Engineer: The target is a bacterial DUF2442 domain-containing protein.

Target sequence: MLLDVIHVEACNDFSLRLQFENGEWRRFDMTPWLSLKPWSRIQSLGEFRRARVDYGTVVWPGEIDIAPETLYDQSEPLIELSQSDGSARTYHNTGTHKVKNP

Starting binder: MKTPREVTIIYIKSTIRYAQSFLENIDKFNIEEAKKSYIRMLKGGRSTFIAAADALEKNPDDEEIRELAEKLLKLVLEGIKEYKKKVEEYLNQ

Structure prediction before any mutation:
Amino acid sequence: MLLDVIHVEACNDFSLRLQFENGEWRRFDMTPWLSLKPWSRIQSLGEFRRARVDYGTVVWPGEIDIAPETLYDQSEPLIELSQSDGSARTYHNTGTHKVKNP
Amino acid sequence: MKTPREVTIIYIKSTIRYAQSFLENIDKFNIEEAKKSYIRMLKGGRSTFIAAADALEKNPDDEEIRELAEKLLKLVLEGIKEYKKKVEEYLNQ
Repeated sequence: MLLDVIHVEACNDFSLRLQFENGEWRRFDMTPWLSLKPWSRIQSLGEFRRARVDYGTVVWPGEIDIAPETLYDQSEPLIELSQSDGSARTYHNTGTHKVKNP
Repeated sequence: MKTPREVTIIYIKSTIRYAQSFLENIDKFNIEEAKKSYIRMLKGGRSTFIAAADALEKNPDDEEIRELAEKLLKLVLEGIKEYKKKVEEYLNQ
């Protein structure tokens, strides 16, 4: 299943908050990639924060991109944090608290 | 905790899966979908070959990474051939 990225937010902890075309919000930790070429060119926060969406995935200046399949498969669902947490960085998949295991 | 090598292997495998999906689905695409998917395969391949080359520079004898990169290369070449057929069919209509 191939899903396009339609929204990206680069966070100060070198994670990406992503929305895919199916509506899902997911968090991807970029840290394991930042020691590898070509992504080592964006290992400063100033450069990392220049992430944008293009051709269905995340790209950075310098023709640096990352496969949306990796973004999806290696990410975790974003969970709506309830009012008790202050929720400053939470994107929600519309009422999704059910990610906890049965 | 993943090593840089393990991360590279994960990434090459991800790109292989995209190239395989392209080949499996191109008959279902209209020409605009085929073009978009084709360009995405090429650009994703570029980043992946850079990562593979970097890993092989660090360990030239890494047979697993070499074999994955060769597999990806074969798939990308087949994708180019299949896209060319798609365009030819479109232009003949």

Analyst: All structures and shifts in binding described here are computed predictions, unconfirmed by measurement.

Engineer: The first round is P4I, in the binder's first helix, where proline only grazes target S35 and L36. What happens?

Analyst: Predicted affinity is about the same, so the starting binder remains the working design. Isoleucine rests against both residues, apparently to little benefit.

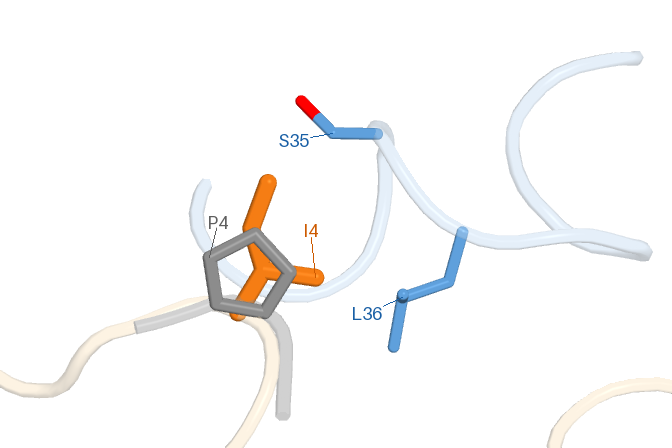
P4I beside target S35 and L36, with the old side chain gray, the new one orange and target residues blue. The close-ups each come from a single predicted structure, whose polar contacts are dashed; a bond that most other predictions lack is treated as absent in the text.

Engineer: What about A51Q, in the second helix? Alanine sits against target W39.

Analyst: It is predicted to weaken binding, so alanine stays. Glutamine still touches W39, but binder I50 loses target K37 and P38, suggesting that the larger side chain crowds this patch.

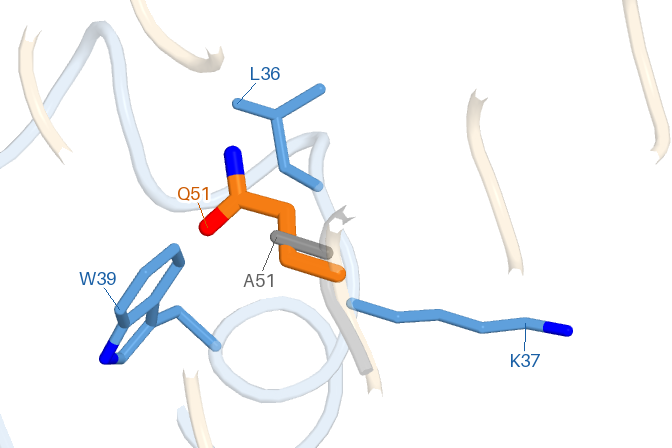
A51Q with target L36, K37 and W39.

Engineer: One turn along, binder D54 lies against target K37. How does D54L fare?

Analyst: Predicted affinity decreases sharply, and aspartate stays. The complex cannot be modelled reliably, so its contacts are unknown. Removing a negative charge beside lysine is a plausible cause.

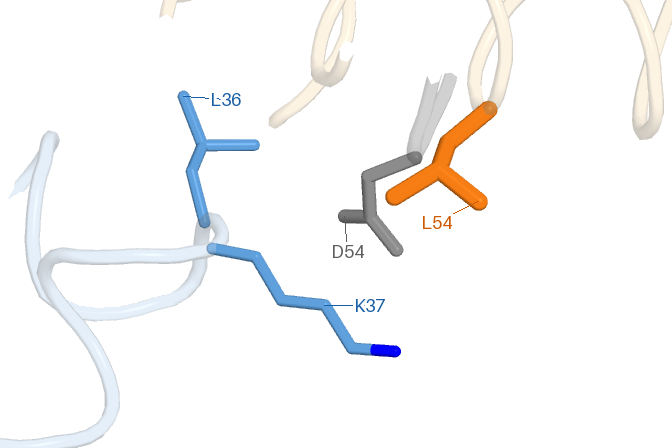
D54L with target L36 and K37.

Engineer: And Y18Q, in the first helix? Tyrosine touches target L2 and E69.

Analyst: This is predicted to strengthen binding and joins the working design. Glutamine keeps only E69, while binder S14, I39 and K43 settle against target T70, Y55 and D65, respectively. Removing the ring may let both helices sit closer.

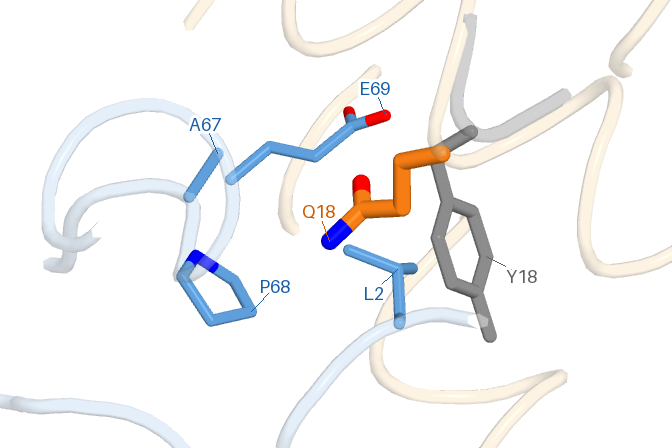
Y18Q with target L2, P68 and E69.

Engineer: Suppose Q18Y comes with R46Q. Binder Q18 touches target E69, and R46, in the second helix, forms salt bridges with target E63 and D65.

Analyst: The pair is predicted to weaken binding greatly and is dropped. Tyrosine regains target L2, while the new glutamine hardly reaches E63. The lost salt bridges probably add to the cost of restoring tyrosine.

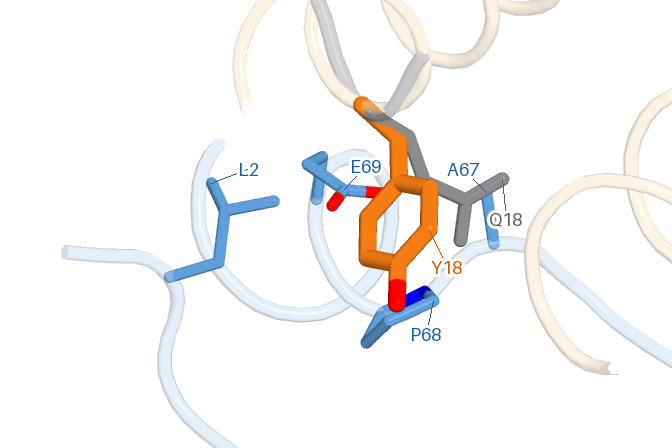
Q18Y with target L2, P68 and E69.

Engineer: In the first helix, binder R17 forms a salt bridge with target D73. What does R17K do?

Analyst: Predicted affinity holds roughly steady, and arginine stays. Lysine makes the same bridge, so either positive side chain seems to serve.

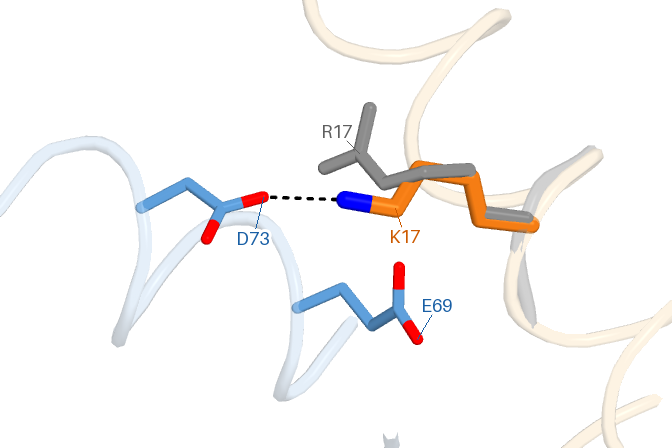
R17K with target E69 and D73.

Engineer: How about I39F, where the second helix meets target Y55?

Analyst: There is little change in predicted binding, so isoleucine remains. Phenylalanine finds no lasting contact, which suggests that this position contributes little.

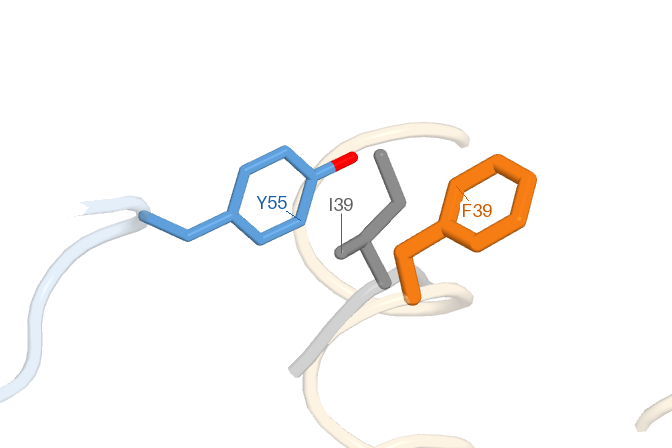
I39F with target Y55.

Engineer: This round combines S14Y and F29W. Serine, in the first helix, touches target E69 and hydrogen-bonds to T70. Binder F29 lies in a loop without stable target contact.

Analyst: Predicted affinity decreases steeply, and neither is kept. Tyrosine reaches target D73 and Q74 but loses the T70 hydrogen bond, while tryptophan stays off the interface. A small polar residue probably fits position 14 better, though the changes are not separated.

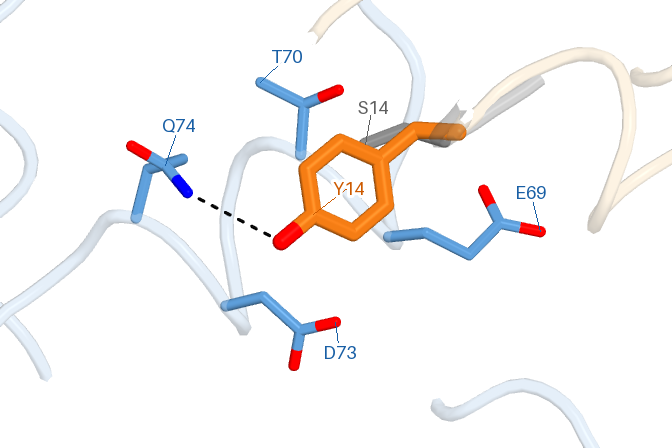
S14Y with target E69, T70, D73 and Q74.

Engineer: What about Y11F? This first-helix tyrosine nestles among target W39, I66, A67 and T70 and hydrogen-bonds to the A67 backbone.

Analyst: It is predicted to weaken binding greatly, so tyrosine stays. Phenylalanine keeps the other neighbours but loses A67. Only a hydroxyl distinguishes the two residues, which points to that hydrogen bond as an anchor.

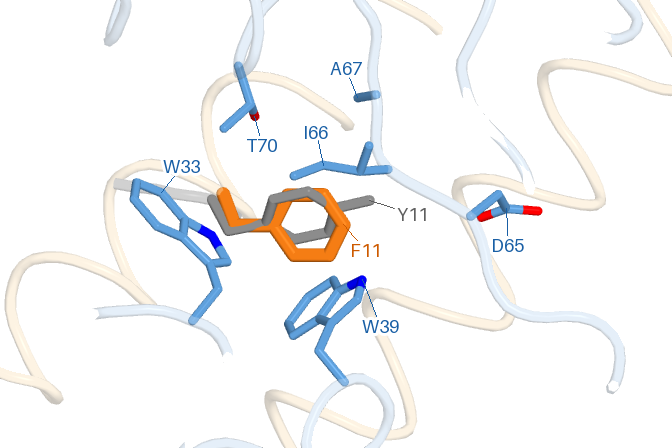
Y11F with target W39, I66, A67 and T70.

Engineer: A turn earlier, binder V7 contacts target P32, W33 and L36. What does V7L do?

Analyst: Predicted affinity increases, and leucine enters the working design. It touches the same residues, while binder P4 gains target L36 and binder Y11 gains target W33. The longer side chain probably fills this hydrophobic patch more fully.

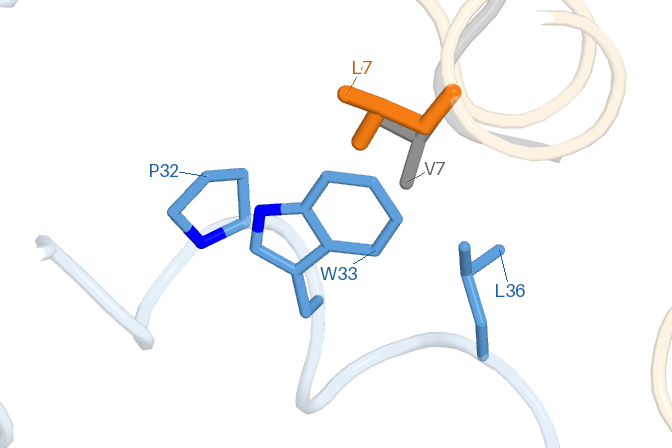
V7L with target P32, W33 and L36.

Engineer: Take Y11E with R40G. Tyrosine bonds to the target's A67 backbone amid W33, W39, I66 and T70. Arginine, in the second helix, forms salt bridges with target D4 and E69 and touches Y55.

Analyst: Together they are predicted to strengthen binding, and both are carried forward. Glutamate keeps the A67 bond and adds one to T70, while glycine scarcely meets Y55. Binder S14 and S47 gain hydrogen bonds to the target backbone, although binder R17 loses target D73 and binder Q18 loses target E69. The helices may settle into a better fit, but neither change can be credited alone.

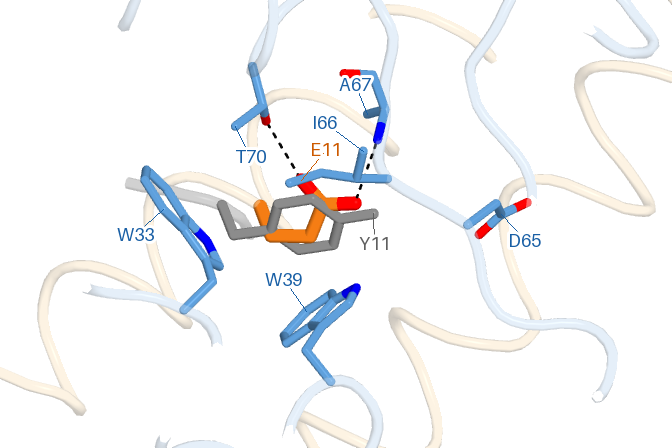
Y11E with target W39, I66, A67 and T70.

Engineer: Binder R46 now lies against target E63 in a salt bridge. What happens with R46K?

Analyst: Predicted binding is essentially unchanged, so arginine remains. Lysine preserves the bridge, suggesting that charge matters more here than exact shape.

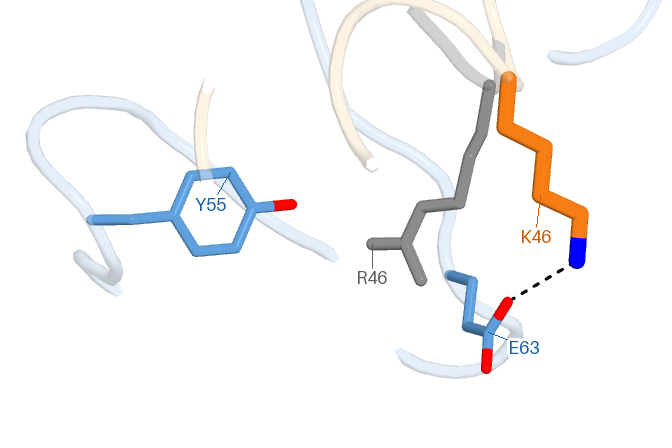
R46K with target Y55 and E63.

Engineer: And S21Y with K36Y? Serine, in the first helix, brushes target L2. Lysine, in the second, forms a salt bridge with target D4.

Analyst: Predicted affinity hardly moves, and neither is adopted. Binder Y21 leans on L2, while Y36 touches target Y55 and hydrogen-bonds to target D4 and the G56 backbone. These gains may simply offset the lost salt bridge.

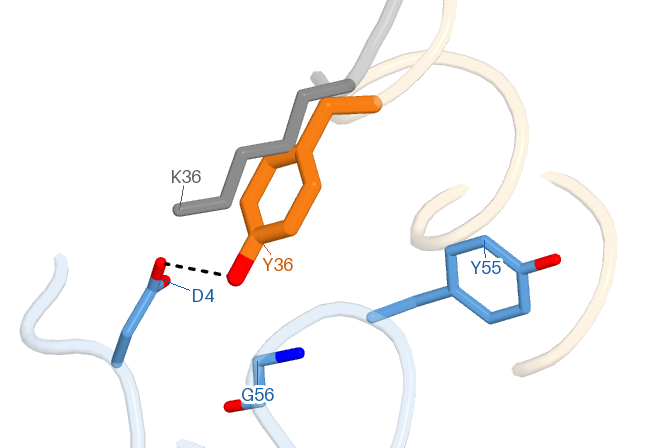
K36Y with target D4, Y55 and G56.

Engineer: What of K2N with E11M? The lysine, in a loop, skims target Q74. Glutamate hydrogen-bonds to target T70 and the A67 backbone.

Analyst: A large decrease in predicted affinity rules the pair out. Asparagine has no stable contact, and methionine touches target W33, W39, I66 and T70 without either hydrogen bond. Those missing bonds are the likelier cause, echoing Y11F.

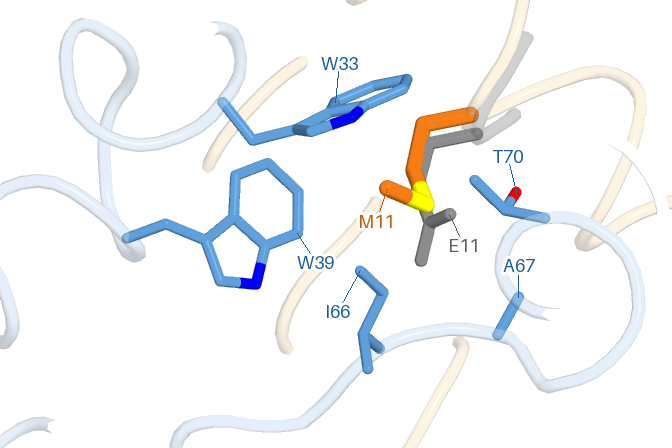
E11M with target W33, W39, I66, A67 and T70.

Engineer: How does S21L fare, given serine's faint contact with target L2?

Analyst: It leaves predicted affinity about level, so serine stays. Leucine rests on L2 as tyrosine does, and covering that residue again seems to add little.

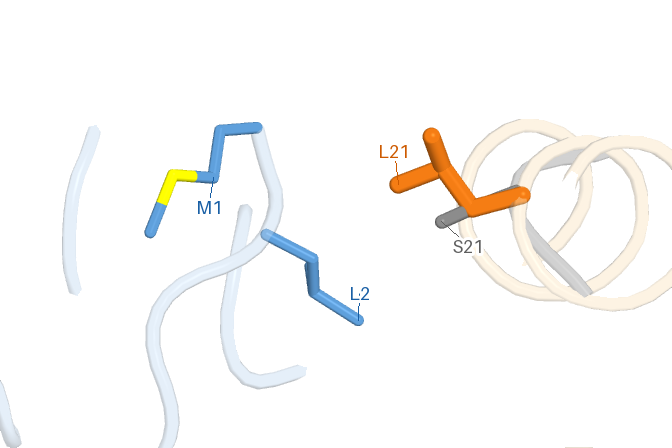
S21L with target M1 and L2.

Engineer: Consider E11Y with R46G. Glutamate bonds to target A67 and T70, and arginine pairs with target E63.

Analyst: This is predicted to weaken binding severely, and the working design stands. Tyrosine keeps the A67 bond but not the one to T70. Glycine makes no lasting contact, and binder S47 loses target P38 and D65. Losing the charge at position 46 probably matters, though its share is not isolated.

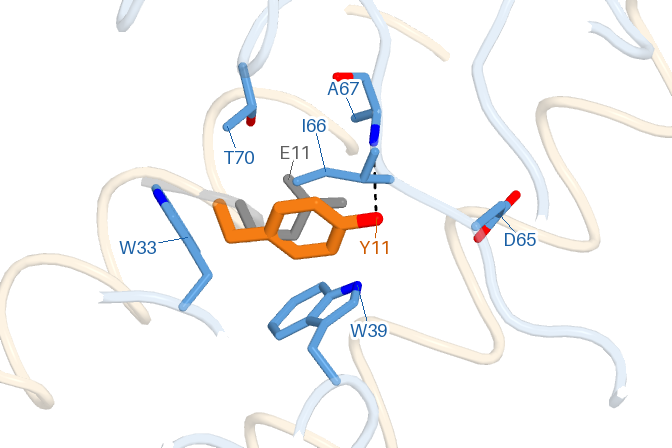
E11Y with target W33, W39, I66, A67 and T70.

Engineer: What about E11F alone, replacing the glutamate that touches target W39 and I66 and bonds to A67 and T70?

Analyst: Predicted affinity decreases greatly, so glutamate stays. Phenylalanine contacts W39, I66 and T70 but makes neither bond, and binder S14 also loses its hydrogen bonds to T70. Hydrophobic contact alone appears insufficient here.

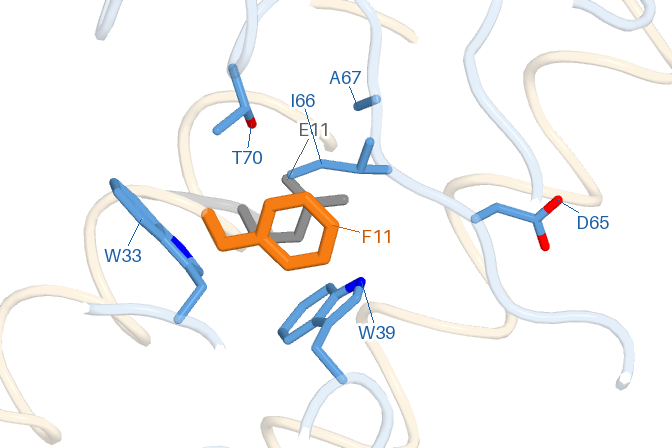
E11F with target W39, I66, A67 and T70.

Engineer: Which design ranks highest overall?

Analyst: The one carrying V7L, Y11E, Y18Q and R40G, whose predicted affinity is far above that of the starting binder.

Its sequence: MKTPRELTIIEIKSTIRQAQSFLENIDKFNIEEAKKSYIGMLKGGRSTFIAAADALEKNPDDEEIRELAEKLLKLVLEGIKEYKKKVEEYLNQ

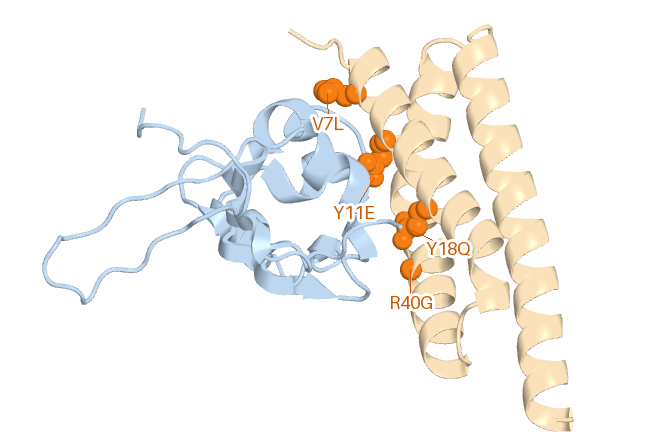
The whole final complex, with the target pale blue, the binder pale orange and side chains that differ from the start as orange spheres.

Engineer: What does this target want from a binder?

Analyst: On the first helix, the predictions favor a side chain at position 11 that hydrogen-bonds to the target's A67 backbone, as glutamate and tyrosine do. They also favor leucine at 7 against target P32, W33 and L36, glutamine over tyrosine at 18, and probably a small polar residue at 14 for target T70.

On the second helix, they favor arginine or lysine at 46 facing target E63, a small residue at 51 against target W39, and aspartate at 54 beside target K37. Glycine at 40 is supported only alongside glutamate at 11.

The changes tried at binder positions 4, 17, 21, 36 and 39 make little predicted difference. The predictions argue against purely hydrophobic residues at 11, leucine at 54 and glutamine at 51, and, from paired changes only, against a large ring at 14 or a neutral residue at 46.